# Design review: an antibody Fv against the vacuolar ATPase F subunit

A tryptophan on a helix, flanked by aliphatic side chains, marks this site on the F subunit of the vacuolar H+-transporting two-sector ATPase from Actinomycetes.

Target sequence: MGRVAVIGERDLVTGWSLAGALVCPAEDPEQVRRAWRDLGPEVTVVILTAAADRSLGSGRVGRPLTVVIPE

Starting Fv: VH: QVQLVQSGAEVKKPGSSVKVSCKASGYLLTYSLISWVRQAPGQGLEYLGIIAPLVGQTNYNEKFKGRVTITADKSTSTAYMELSSLRSEDTAVYYCARTEAYKSGGGITLDVWGQGTMVTVSS VL: DVVMTQSPLSLPVTLGQPASISCRSSQSLLDDGGINLLYWFQQRPGQSPRRLIYKASNRDSGVPDRFSGSGSGTDFTLKISRVEAEDVGVYYCMQGFKNLITFGQGTKLEIK

The predicted pose of the binder on its target:
């Protein structure tokens, strides 16, 4: 139904494009916040690397849902 | 320690379906991608498609669209590939292979392979 | 779709001599980070494929150093500096760029 996006370090996230996810490389906290901010409304699930999760903190509520990949 | 173990050989008639399993051990299936690749006798490798078990998202080779379905059961750490409307040219060894999509080293693609499952389609 | 073309398709080699396999892609395999998304696999008779080289030039763990990969963009090469009997098999290049995996046709390496 909705689209899946993946935010995190390029080396860790590039392979997700093989499954059709929208890959958003982000190497530092500002890039992570920009990628998050720029997500389209079609994105319903966001997969985050551990570092990306830490950069966004706990202020996320509602949509999109997030899933964190452990280190 | 990381392994992909596939179900056993199958003999099928044209027009039927086959479902091959691929059980992961030594790691959590959830955090990787599983691809399916086949090889007809004496021929090269042919990609079928991939699943991301974490979210259930799939991407298929257009050649097999409508005939291939890839699924995963995270609770049993098992991925499945089902191919329908079988023809004799679908006779092949079917492999599952892992892509570690999040590991340093940049999308390590097809680093671990299952042992293969021979599927024979004959009248 | 990205088309992967290997040459030669059959490669008879004398033991102890070098071997070289070419792989060309119809599109550049460089991503926007400057990484070539090109991989080499070995398939020994009766076995599953085994990855040898990732990202064009990096050997996987346990792969002998007589194997090396090189190239960039559209042209790639796998070299074996001194062929051994255990190297018999079929070698495939593979691209992992653009959402679809594509294999070359394979190169069958034989001892003559």
């Amino acid at each position: 139904m909705g689209r899946v996006a993946v935010i995190g370090e390029r080396d860790l996230v590039t392979g997700w494009s093989l499954a059709g996810a929208l890959v958003c490389p982000a190497e530092d906290p500002e890039q992570v916040r920009r990628a998050w901010r720029d997500l389209g409304p079609e994105v319903t699930v966001v997969i985050l690397t551990a570092a990306a999760d830490r950069s966004l903190g706990s202020g996320r509520v509602g949509r999109p849902l997030t899933v964190v990949i452990p280190e | 320690q990381v392994q992909l173990v596939q179900s056993g050989a199958e003999v099928k008639k044209p027009g039927s379906s086959v479902k091959v399993s691929c059980k992961a051990s030594g790691y959590l299936l959830t955090y990787s991608l599983i691809s399916w690749v086949r090889q007809a006798p004496g021929q090269g490798l042919e990609y079928l498609g991939i699943i991301a078990p974490l979210v259930g998202q799939t991407n298929y080779n257009e050649k097999f669209k409508g005939r291939v379905t890839i699924t995963a059961d995270k609770s049993t750490s098992t991925a499945y590939m089902e191919l329908s409307s079988l023809r004799s040219e679908d006779t092949a060894v079917y492999y599952c292979a892992r892509t570690e999509a999040y590991k340093s080293g940049g999308g390590i693609t097809l680093d671990v392979w299952g042992q293969g499952t021979m599927v024979t389609v004959s009248s | 779709d990205v088309v992967m073309t290997q040459s030669p398709l059959s490669l008879p080699v004398t033991l102890g001599q070098p071997a070289s396999i070419s792989c060309r892609s119809s599109q550049s395999l460089l991503d926007d980070g400057g990484i070539n998304l090109l991989y080499w696999f070995q398939q020994r008779p009766g076995q599953s494929p085994r990855r040898l080289i990732y990202k064009a030039s990096n050997r996987d763990s346990g792969v002998p150093d007589r194997f090396s990969g090189s190239g960039s963009g559209t042209d790639f090469t796998l070299k074996i500096s001194r062929v051994e009997a255990e190297d018999v098999g079929v070698y495939y290049c593979m691209q992992g760029f653009k959402n679809l995996i594509t294999f070359g046709q394979g190169t069958k390496l034989e001892i003559k």

Every structure and outcome here comes from computational prediction, with no assay behind it. Numbering runs sequentially along each chain, not by an antibody scheme.

At the start, heavy-chain L33, A52, L54 and A101 surround target W16. Each mutant is built on the current lead, initially this Fv.

## Heavy-chain K103G

Heavy-chain K103, in CDR-H3, only grazes target L12. With glycine in its place, the binder is predicted to underperform the current lead badly.

No reliable pose emerges. So faint a contact cannot explain the loss; glycine may make the loop too flexible.

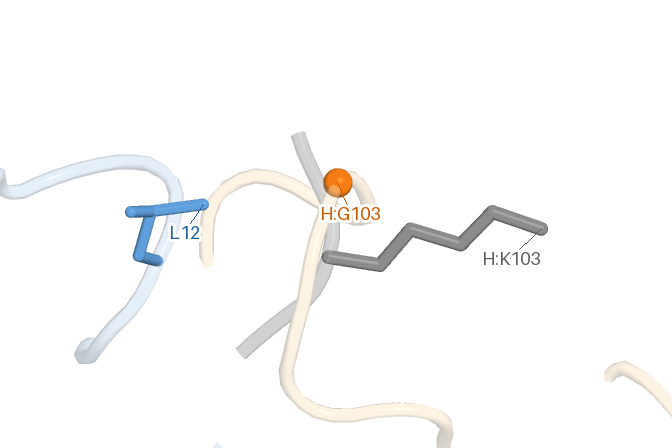
Heavy-chain K103G overlaid on the earlier pose near target L12, with the old side chain gray, the new residue orange and the target blue. Throughout, dashed lines are the polar contacts of just the one model drawn; the discussion ignores those that don't recur across predictions.

## Heavy-chain A101K and light-chain D31W

Heavy-chain A101 rests against target W16, while light-chain D31 skims target R10. From what the model says, lysine and tryptophan here likely diminish binding greatly.

The complex becomes uncertain. A long, charged side chain may fit poorly beside target W16, though either change could be responsible.

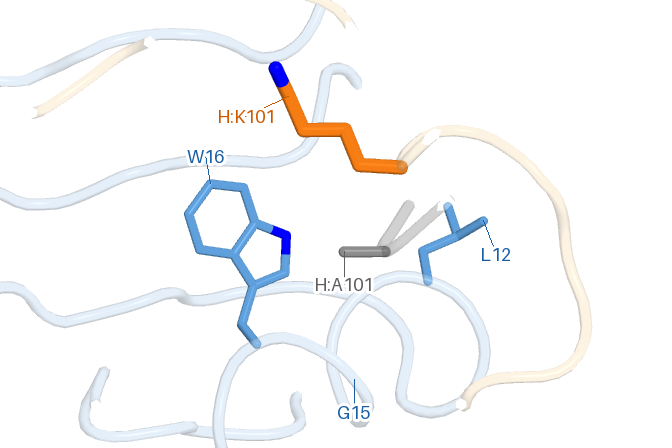
Heavy-chain A101K with target L12, G15 and W16.

## Heavy-chain T109S and light-chain D31K, D32E

Heavy-chain T109 brushes target L18, and both CDR-L1 aspartates lie at the edge of target R10. With these changes applied, predicted binding is reduced.

The serine keeps its faint contact, but neither light-chain replacement holds the target. Heavy-chain Q57 trades its hydrogen bond to target A19 for packing, and light-chain I101 stops packing against target L18. Repulsion between the new lysine and target R10 may contribute.

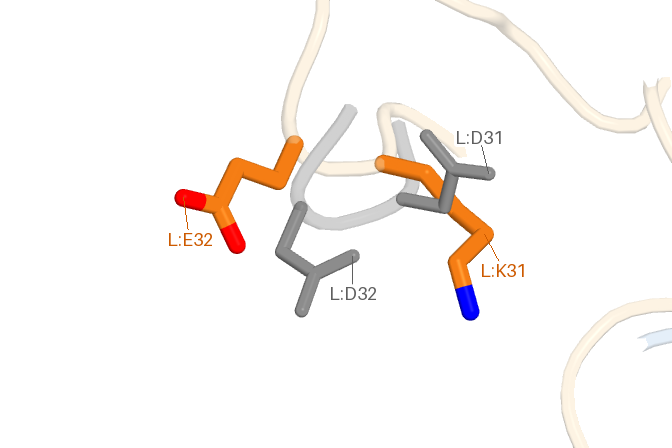
Light-chain D31K and D32E, with the old binder overlaid on the new pose and no target residue close enough to draw.

## Heavy-chain Y31I, A52F and light-chain I101L

The original residues lean on target P70, W16 and L18, respectively. As long as these changes are included, the binder is expected to trail the current lead.

Its placement is unreliable. Phenylalanine may crowd target W16, but its effect cannot be separated from the others.

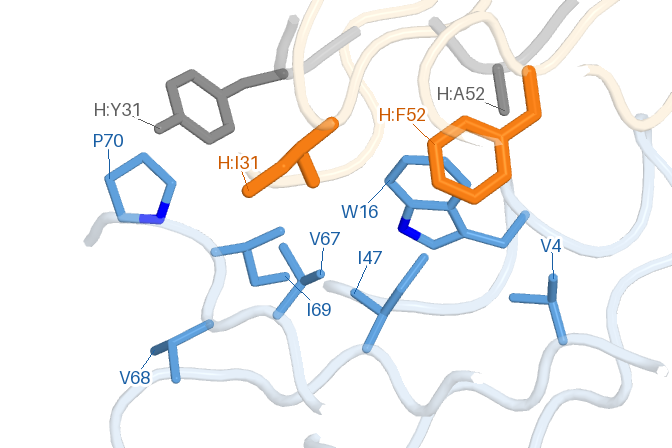
Heavy-chain A52F and Y31I with target residues including W16, I47 and P70.

## Heavy-chain N59D, Y102W

Heavy-chain N59 hydrogen-bonds to the backbone of target L18 and packs against A19; heavy-chain Y102 grazes target L12, I69 and P70. If both changes are engineered in, the target is predicted to find the binder a far looser partner.

No dependable pose remains. Aspartate lacks asparagine's side-chain hydrogen-bond donor, which may matter, as may tryptophan's bulk.

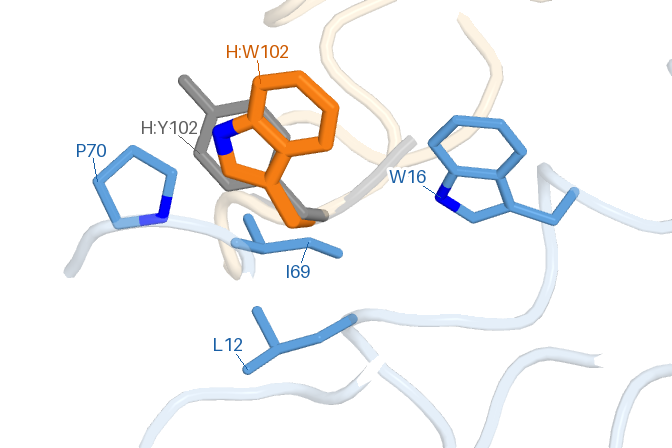
Heavy-chain Y102W with target L12, W16, I69 and P70.

## Heavy-chain L33D, L54P, Y102L

Both original leucines contact target W16, and heavy-chain L54 also reaches target I47 and V67; the tyrosine is peripheral. With these changes in place, the modelled binder falls far below the current lead.

The model cannot place it confidently. Burying a charge and constraining CDR-H2 with proline are both plausible causes.

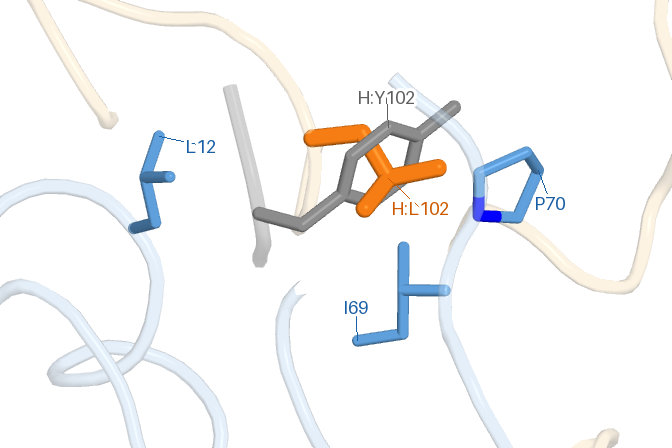
Heavy-chain Y102L overlaid on the earlier pose near target L12, I69 and P70.

## Heavy-chain K103G, G107S and light-chain D32G

Heavy-chain K103 lightly touches target L12, heavy-chain G107 skims target D11 and G15, and light-chain D32 brushes target R10. By the model's account, these changes likely diminish binding sharply.

The pose is again unresolved. Heavy-chain K103G causes a large drop alone, so this says little about its companions.

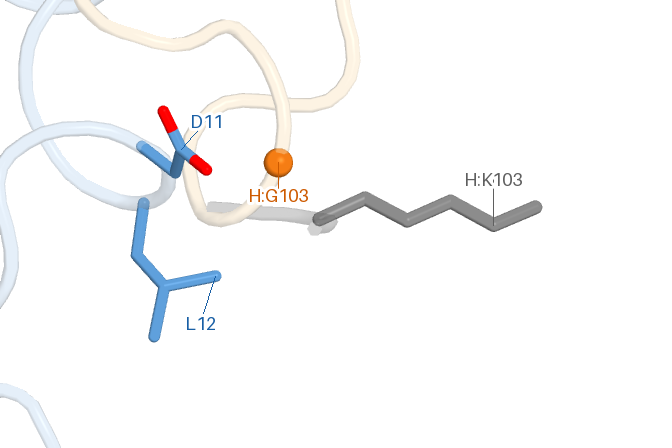
Heavy-chain K103G overlaid on the earlier pose near target D11 and L12.

## Heavy-chain Q57L

In CDR-H2, heavy-chain Q57 lies against target V4 and hydrogen-bonds to the backbone of target A19 and G20. With leucine substituted, predicted binding is enhanced, and this mutant becomes the current lead.

Leucine nestles against target V4, A19 and A21. Elsewhere, light-chain D31 gains a salt bridge to target R10, while heavy-chain G106 loses its backbone hydrogen bond to target D11. Covering this nonpolar patch seems worth more than glutamine's hydrogen bonds.

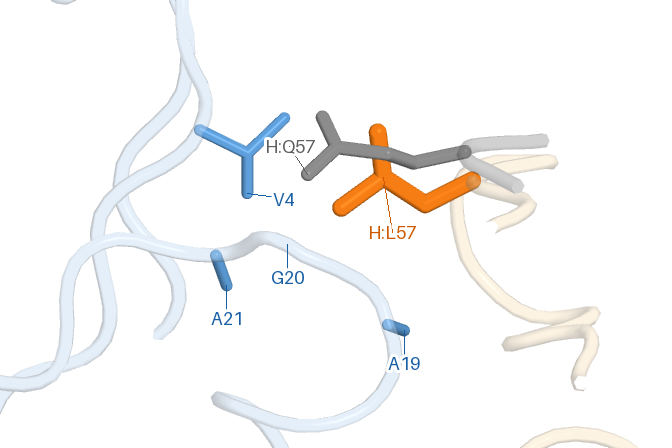
Heavy-chain Q57L with target V4, A19, G20 and A21.

## Heavy-chain Y102G, S104R and light-chain G33S

All three originals make glancing contacts: the tyrosine with target I69 and P70, the serine with target D11 and L12, and the glycine with target R10. With these changes included, the binder is expected to outbind the current lead, and all three carry forward.

Light-chain S33 packs against and hydrogen-bonds to target R10. Heavy-chain G102 grazes target L12, and heavy-chain R104 brushes target E9 and D11. The hydrogen bond, charge complementarity or a reshaped CDR-H3 could each help; none is isolated.

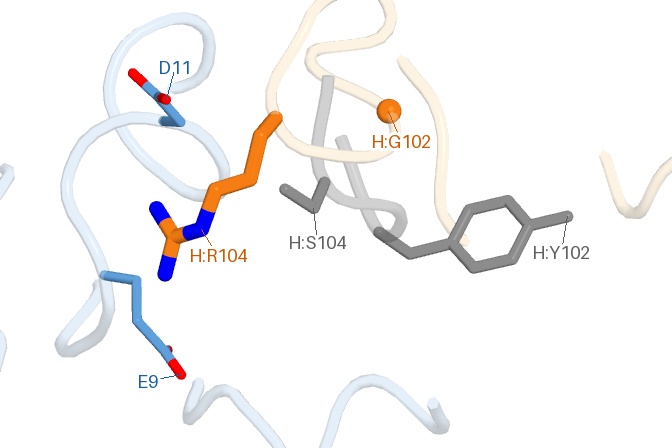
Heavy-chain Y102G and S104R near target E9 and D11, with the old binder overlaid on the new pose.

## Heavy-chain I50F

Heavy-chain I50, in CDR-H2, sits against target L18 and A19. If phenylalanine is engineered in, the target is predicted to find a much looser partner.

No trustworthy pose results. Both side chains are hydrophobic, so the likely problem is fitting a larger, rigid ring against the helix.

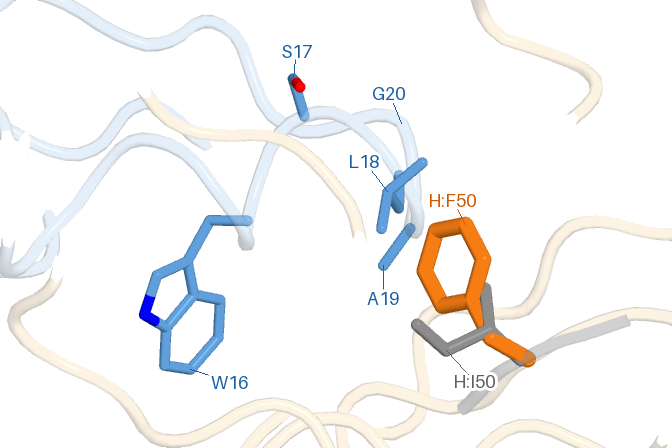
Heavy-chain I50F overlaid on the earlier pose beside target W16 through G20.

## Heavy-chain L57S

Heavy-chain L57 covers target V4, A19 and A21. With serine in place, the binder is computed to underperform the current lead by a wide margin.

Serine hydrogen-bonds to the backbone of target A19 but gives up the packing. As with glutamine, a backbone bond seems a poor substitute for nonpolar coverage.

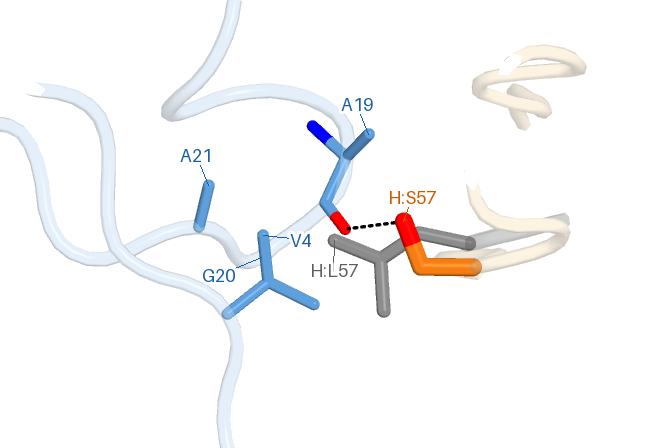
Heavy-chain L57S with target V4, A19, G20 and A21.

## Heavy-chain A52Y, A101S

Heavy-chain A52 abuts target W16, while heavy-chain A101 now only skims target L12. From what the model says, this pair of changes likely diminishes binding severely.

The pose is uncertain. Both mutants with a ring at heavy-chain position 52 lose ground, suggesting limited room, although neither tests that change alone.

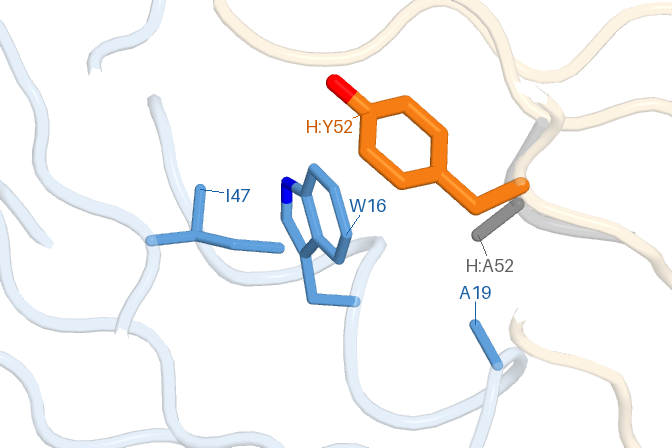
Heavy-chain A52Y with target W16, A19 and I47.

## Light-chain N99S

Light-chain N99, in CDR-L3, just reaches target S17 and L18. With the change to serine applied, predicted binding is roughly maintained, and the current lead stays.

Serine makes the same marginal contacts, suggesting that the amide contributes little.

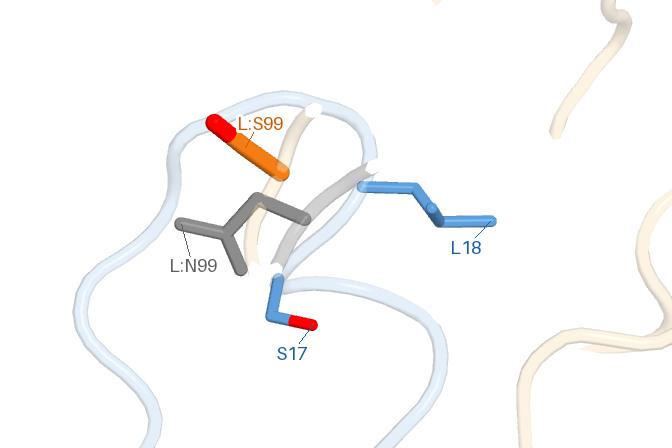
Light-chain N99S with target S17 and L18.

## Heavy-chain L54F and light-chain N99D

Heavy-chain L54 fits among target W16, I47 and V67; light-chain N99 borders target S17 and L18. As long as both changes are included, the binder is expected to lag far behind the current lead.

Both replacements keep the same neighbours, so contacts do not explain the drop. Ring shape or the added negative charge may be at fault.

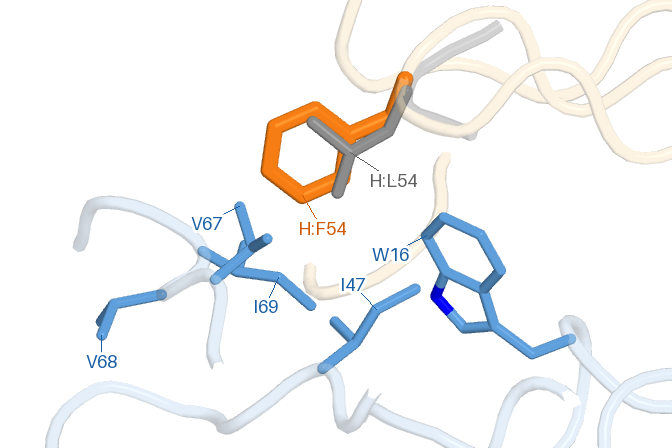
Heavy-chain L54F with target residues including W16, I47 and V67.

## Heavy-chain G102Q and light-chain D32F, I35L

Heavy-chain G102 grazes target L12, light-chain D32 skims target R10, and light-chain I35 has no stable contact. If these changes are built in, the modelled binder becomes a far looser partner.

Glutamine packs against target I69, while neither light-chain replacement engages. Lost glycine flexibility or lost negative charge near target R10 may outweigh that added contact.

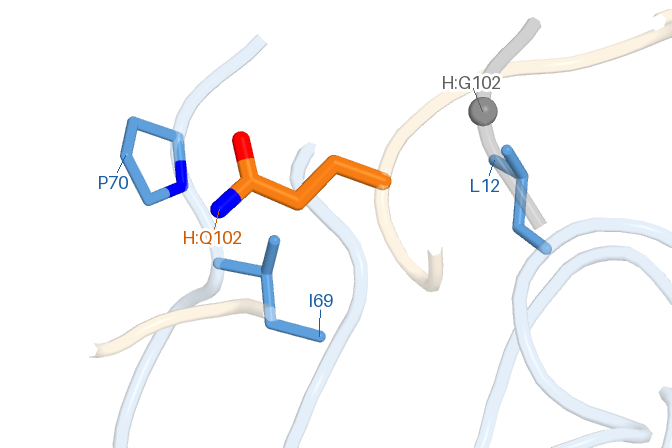
Heavy-chain G102Q near target L12, I69 and P70, with the old binder overlaid on the new pose.

## Heavy-chain G107Y and light-chain L37Q

Neither original residue, in CDR-H3 and CDR-L1 respectively, consistently touches the target. With both changes in place, the binder is predicted to outperform the current lead, and replaces it.

Tyrosine lies across target T14, G15 and L18; glutamine makes no lasting contact. Light-chain S33 lets go of target R10, and light-chain K55 loses its salt bridge to target D11. Broader helix coverage plausibly offsets these losses, though an indirect contribution from the glutamine remains possible.

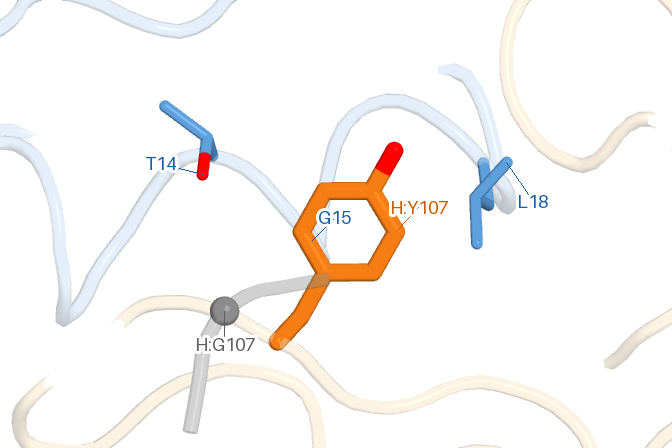
Heavy-chain G107Y with target T14, G15 and L18.

## Heavy-chain Q57L, Y102G, S104R, G107Y with light-chain G33S, L37Q

These changes together give the best design, predicted to bind far better than the starting Fv, with a confidently modelled interface.

Final Fv: VH: QVQLVQSGAEVKKPGSSVKVSCKASGYLLTYSLISWVRQAPGQGLEYLGIIAPLVGLTNYNEKFKGRVTITADKSTSTAYMELSSLRSEDTAVYYCARTEAGKRGGYITLDVWGQGTMVTVSS VL: DVVMTQSPLSLPVTLGQPASISCRSSQSLLDDSGINQLYWFQQRPGQSPRRLIYKASNRDSGVPDRFSGSGSGTDFTLKISRVEAEDVGVYYCMQGFKNLITFGQGTKLEIK

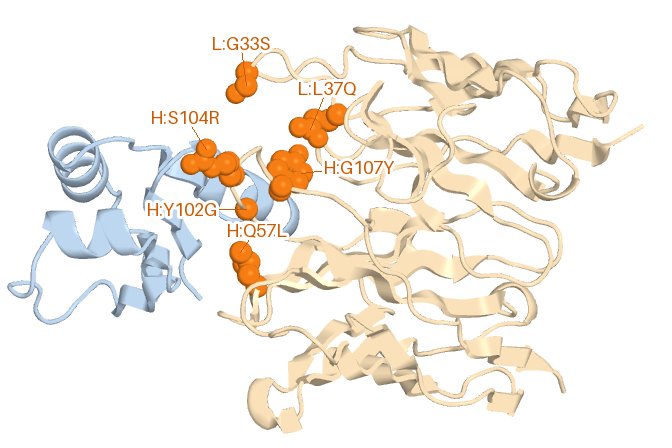
The final complex, with the target pale blue, the binder pale orange and side chains that differ from the start as orange spheres.

## What this target wants

The predictions favor a largely hydrophobic interface carried by the heavy chain. Around target W16, they keep leucines at heavy-chain 33 and 54 and small alanines at 52 and 101. Aliphatic heavy-chain I50, V55 and L57 cover the adjoining patch, with direct evidence for isoleucine at 50 and leucine at 57. Heavy-chain Y31 and Y107 extend coverage to target P70 and the helix.

Polar anchors complete the fit: heavy-chain N59 bonds to the backbone of target L18, and the CDR-H3 backbone bonds to target G15 and D11. Light-chain contacts with target R10 and D11 appear more expendable.

The predictions argue against glycine at heavy-chain 103, serine at 57 and phenylalanine at 50. More tentatively, because the changes come in groups, they disfavor rings at heavy-chain 52 and 54 and charges at 33, 59 and 101.